Researcher: The target is the tellurite resistance protein from Psychromonas: MQVPQLLQNYAYLFDNGPDAVLDLACGKGQNGLYLQQHKINTIFADINEIHIDNLINQHAIKKEHCWCADFESASSADASTLSKMKLQGIIVFRYLHRPLFQYLKKAIKPGGVIIYETFTEQNKAFGRPHREAFLLKKNELKNIFSDWEIIFYFEGIKQDPDRAIAQIVCRKPNCP

The starting binder is a nanobody: EVQLVESGGGLVQAGGSLRLSCVASGIIFSISAQAWYRQPPGNERDWVATIVAFYAEYADSVKGRFTVSRDNAKNTLYLQMNSLEPEDTATYYCWDERKKIWGQGTLVTVSS

Modeller: Every structure and binding outcome here is predicted from a model of the complex, not measured.

Researcher: Numbering each chain sequentially, the first design changes the binder by F29I, I31T and R98F. F29 has no steady contact. I31 touches target E49 and I52 and pairs backbones with C68, while R98 touches C68 and forms a salt bridge with E49. What happens?

Modeller: Predicted affinity is far lower. No reliable pose emerges, so contacts cannot show which change is responsible.

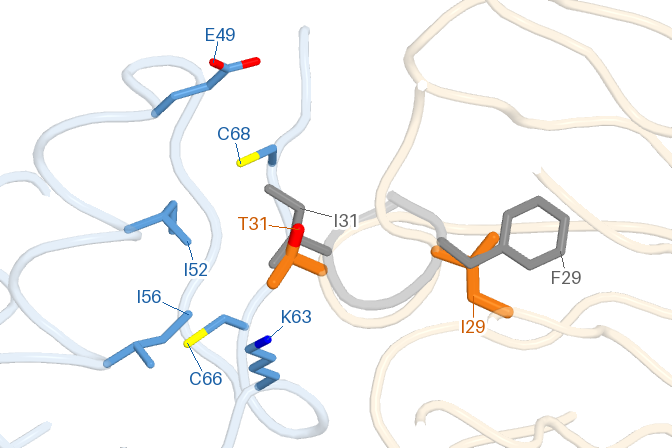
I31T and F29I near target E49, I52 and C68, with old side chains gray, new ones orange and target residues blue. Throughout, dashed lines are the polar contacts of just the one model drawn; the text goes by what most predictions agree on, which may be fewer bonds.

Researcher: What about I31T with A33L? Binder A33 only grazes target W67 and T81.

Modeller: This ranks far higher and becomes the baseline. T31 keeps the backbone hydrogen bond to target C68 and touches I52, K63 and C66. L33 rests on target A77 and T81, and binder E57 gains a salt bridge to K84. Leucine may fill space that alanine leaves empty, though neither change is tested alone.

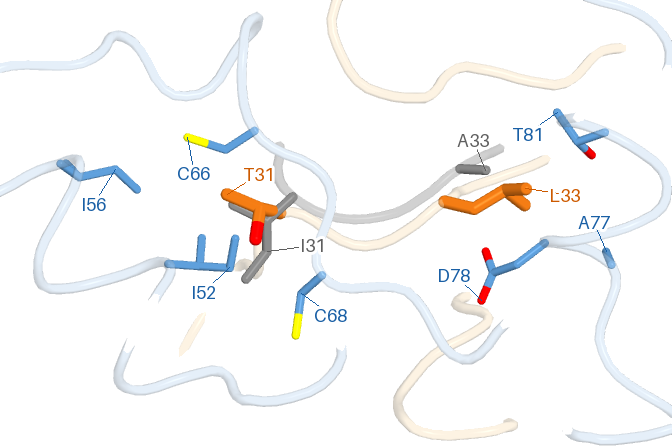
I31T and A33L with target I52, C66, C68, A77 and T81.

Researcher: And F29E with T31F? F29 brushes target K63, and T31 sits against I52, K63 and C66.

Modeller: The design ranks far lower. The binder shifts, with F31 lying against target I43, E64 through W67, and M85, and losing the backbone bond to C68. The ring is probably too large for threonine's place.

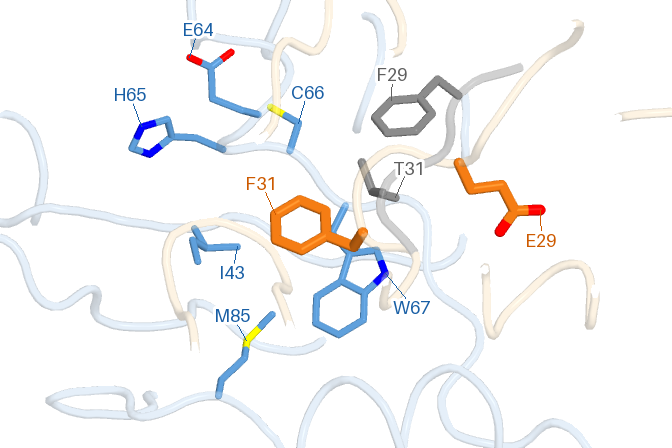
T31F and F29E near target I43, W67 and M85, with the old binder laid onto the new pose.

Researcher: How do L33F and Y55W fare? L33 touches target A77 and T81, while Y55 touches T81 and M85 and hydrogen-bonds to the K84 backbone.

Modeller: They give much lower predicted affinity. F33 keeps only target A77. W55 lies on T81, K84 and M85 without the hydrogen bond, and binder E97 loses target S76. Extra bulk and the missing hydroxyl could both contribute.

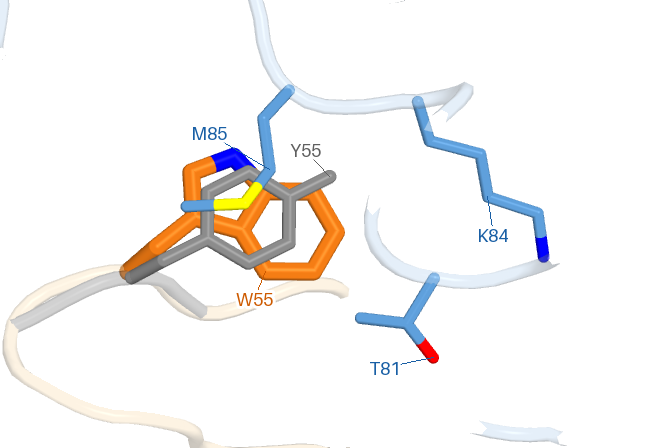
Y55W beside target T81, K84 and M85.

Researcher: Suppose that tyrosine changes by Y55M, together with V52L. Binder V52 rests on target W67.

Modeller: Predicted affinity falls a long way. L52 still meets target W67, and M55 meets T81 and M85, but the hydrogen bond to K84 disappears, as does binder E57's salt bridge. Nonpolar contact alone may not replace those polar links.

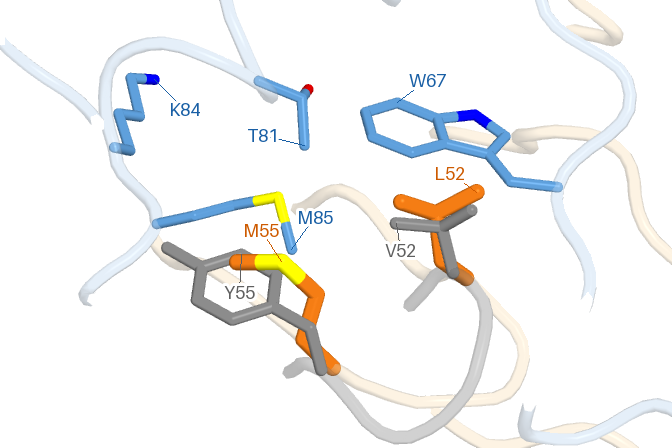
Y55M and V52L with target W67, T81, K84 and M85.

Researcher: Next are T31Q, T50R and F54V. T31 sits by target I52, K63 and C66, T50 grazes T81, and F54 spreads over A20, N41, I43, E64 and H65.

Modeller: That ranks lower than the baseline. Q31 adds target I56, and R50 hydrogen-bonds to S80 and T81, but V54 retains only E64. Losing the ring's broad coverage plausibly outweighs the gains.

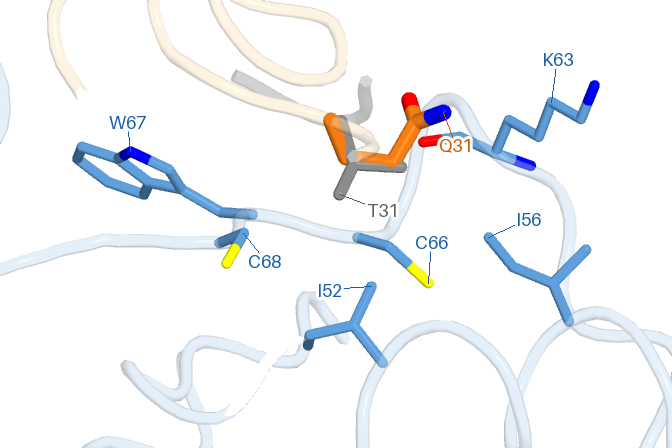
T31Q among target I52, I56, K63 and C66.

Researcher: What about S30G with R98F? In the baseline, S30 has no steady partner, and R98 only skims target I47 and C68.

Modeller: Predicted affinity is higher, and both changes carry forward. G30 brushes target K63, while F98 lies against I47, E49, C68 and A69. The ring probably covers this partly nonpolar patch better than flexible arginine, though glycine may also help the neighbouring loop settle. R98F was in the first design too, so a poor combination need not condemn each member.

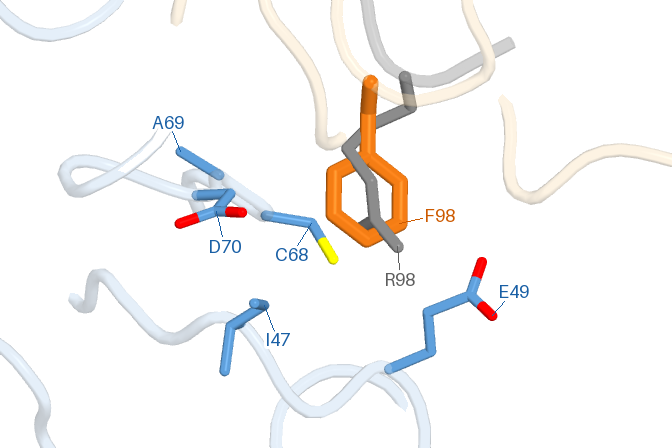
R98F with target I47, E49, C68 and A69.

Researcher: Now take L33F and E97W. L33 touches target A77, D78 and T81. E97 hydrogen-bonds to the A77 backbone, close to the like charge of D78.

Modeller: The pair ranks far lower, with no dependable pose. Two large rings might crowd the same stretch of target, but there are no contacts to confirm it.

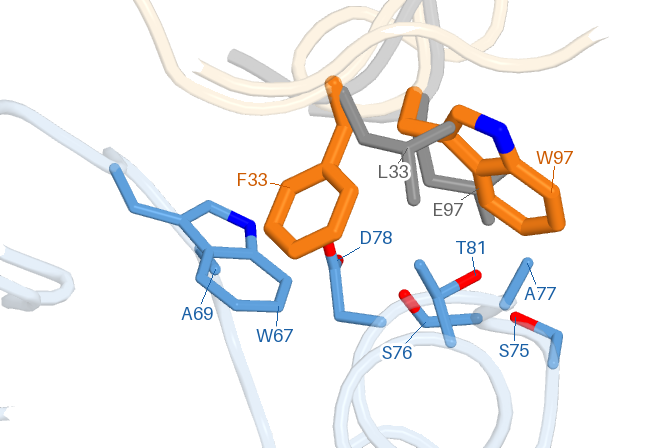
L33F and E97W laid onto the earlier pose, near target A77, D78 and T81.

Researcher: And L33F with E57Q instead? Binder E57 lies against target K84 and forms a salt bridge with it.

Modeller: Here predicted affinity is lower. F33 touches the same residues as leucine. Q57 still meets target K84 and bonds to the T81 backbone, but a neutral amide cannot keep the salt bridge. That loss may matter, as may the bulk at 33.

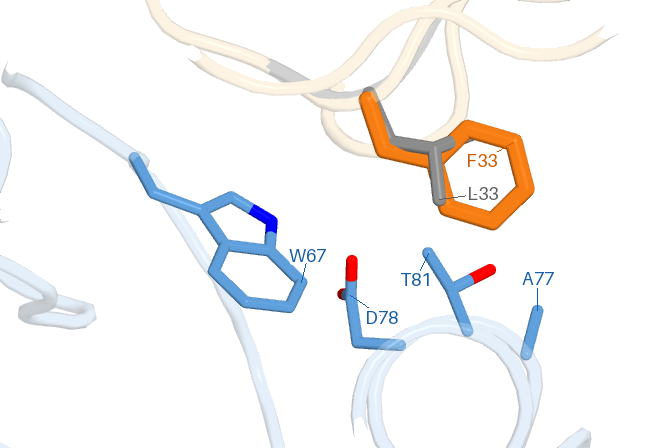
L33F beside target W67, A77, D78 and T81.

Researcher: What do E97R and F98I do? E97 holds target A77 near D78, and F98 covers I47, E49, C68 and A69.

Modeller: They lower the ranking. R97 forms a salt bridge with target D78 and hydrogen bonds with D70 and S76, but I98 keeps only C68 and A69, and binder L33 loses A77. The better charge pairing apparently fails to offset the lost packing.

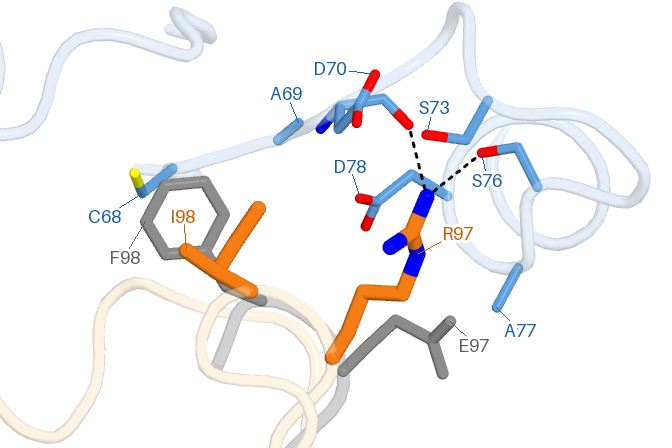
E97R and F98I with target C68, A69, D70, S76 and D78.

Researcher: How about T50I and V52I? T50 is just within reach of target T81, and V52 touches W67.

Modeller: Predicted affinity is essentially unchanged, so the baseline stays. Each isoleucine makes the same contact as its predecessor, while binder F54 loses target I43. The added nonpolar bulk seems to find nothing new to cover.

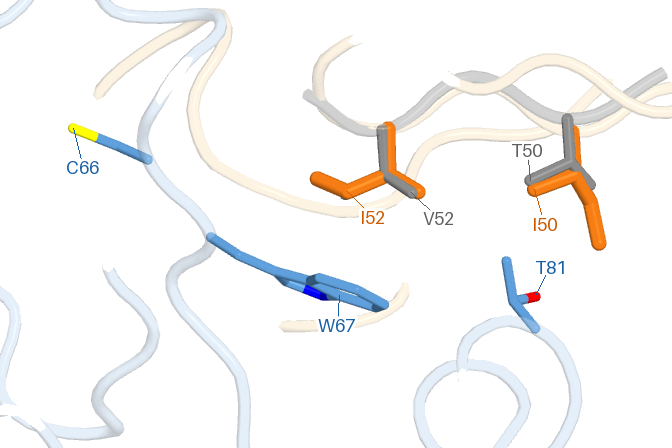
V52I and T50I near target C66, W67 and T81.

Researcher: Consider L33K, A53H and F54A. L33 meets target A77, D78 and T81, A53 meets I43, and F54 covers N41, I43, E64 and H65.

Modeller: This ranks far lower and cannot be placed reliably. Putting a charge at a packed position while removing a ring could be costly, but the three effects cannot be separated.

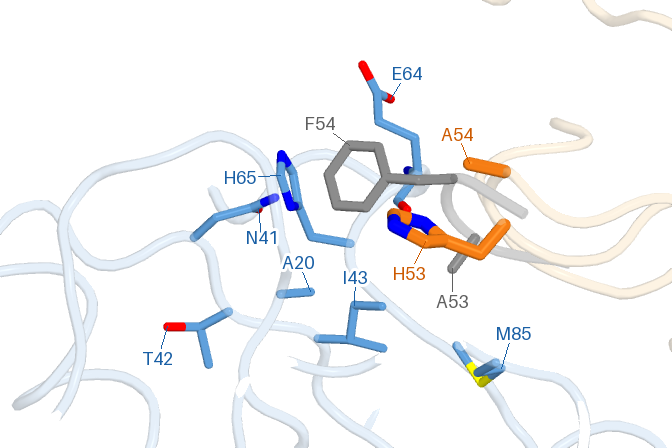
F54A and A53H near target N41, I43, E64 and H65.

Researcher: What of F54R, E57Q and E97L? F54 covers that same patch, E57 pairs with target K84, and E97 bonds to A77.

Modeller: Predicted affinity is much lower, and the pose is uncertain. Giving up aromatic packing, a salt bridge and a hydrogen bond together is a plausible cause.

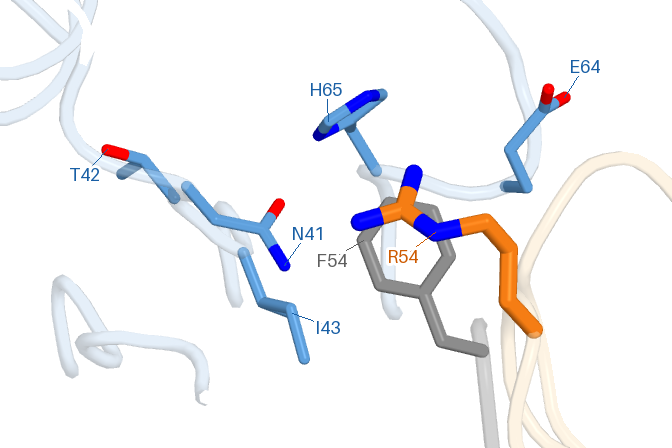
F54R laid onto the earlier pose, beside target N41, I43, E64 and H65.

Researcher: And S32H, A53V and E57D? S32 grazes target C68, A53 touches only I43, and E57 pairs with K84.

Modeller: The design ranks higher, and all three join the baseline. V53 reaches target I43, E64, H65 and W67, D57 preserves the salt bridge, and H32 only brushes E49 and C68. Valine's fuller packing is the likeliest explanation, although it is not tested alone.

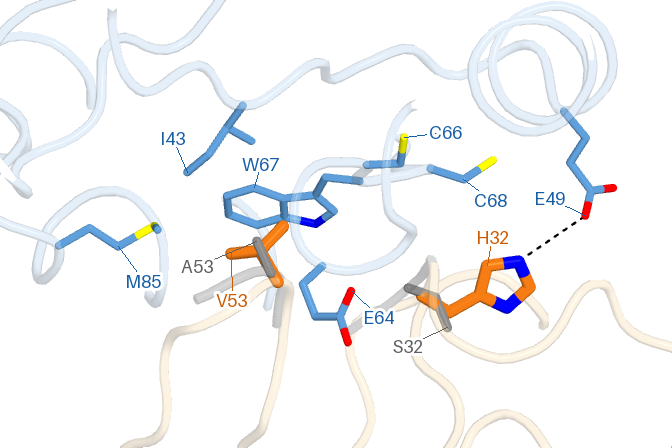
A53V and S32H with target I43, E49, E64, W67 and C68.

Researcher: What happens with G30E and K99Y? G30 lightly touches target K63 and C66, and K99 forms a salt bridge with E49.

Modeller: Predicted affinity drops sharply, with no trustworthy pose. Tyrosine cannot supply lysine's charge, and glutamate may fit poorly where glycine sat, so either could be responsible.

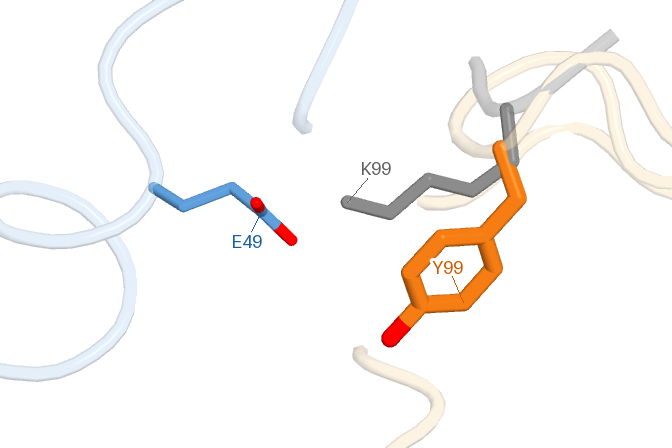
K99Y laid onto the earlier pose, beside target E49.

Researcher: And V53I with E97Y? V53 sits against target I43, E64, H65 and W67, and E97 still bonds to the A77 backbone.

Modeller: That ranks far below the baseline. The larger side chains may crowd their sites, but without a reliable pose the cause stays open.

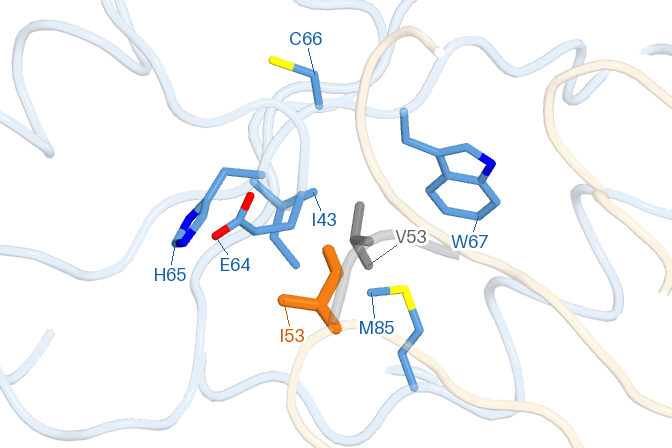
V53I among target I43, E64, H65 and W67.

Researcher: Which design is best overall?

Modeller: The one carrying S30G, I31T, S32H, A33L, A53V, E57D and R98F. It ranks far higher than the start, and its interface is confidently predicted: EVQLVESGGGLVQAGGSLRLSCVASGIIFGTHLQAWYRQPPGNERDWVATIVVFYADYADSVKGRFTVSRDNAKNTLYLQMNSLEPEDTATYYCWDEFKKIWGQGTLVTVSS

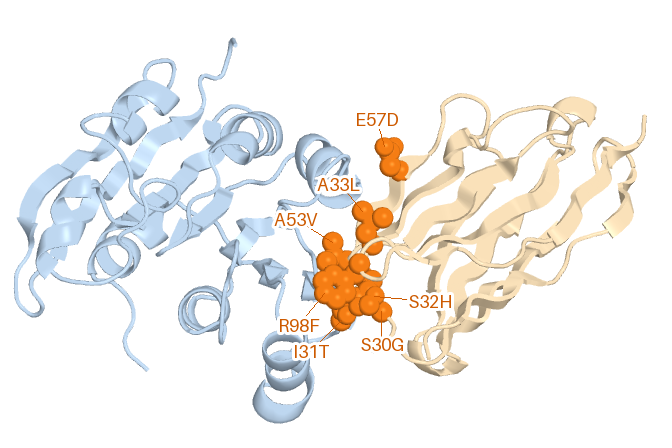
The final complex, with the target pale blue, the binder pale orange and side chains that differ from the start as orange spheres.

Researcher: So what does this target want from a binder?

Modeller: In CDR1, the predictions favor a compact residue such as T31, whose backbone pairs with target C68, and a medium nonpolar one, L33, against A77, D78 and T81. In CDR2, they favor valine or isoleucine at 52 on target W67, V53 and aromatic F54 over I43, E64 and H65, Y55 on T81, K84 and M85, and an acid at 57 facing K84. In CDR3, they favor E97 bonding to the target A77 backbone, aromatic F98 over I47, E49, C68 and A69, and positive K99 beside E49.

Designs rank lower when they put rings at binder positions 31, 33 or 97, replace F54, Y55 or F98, or remove the charge at 57 or 99. Because the changes come in groups, each of these preferences is an inference.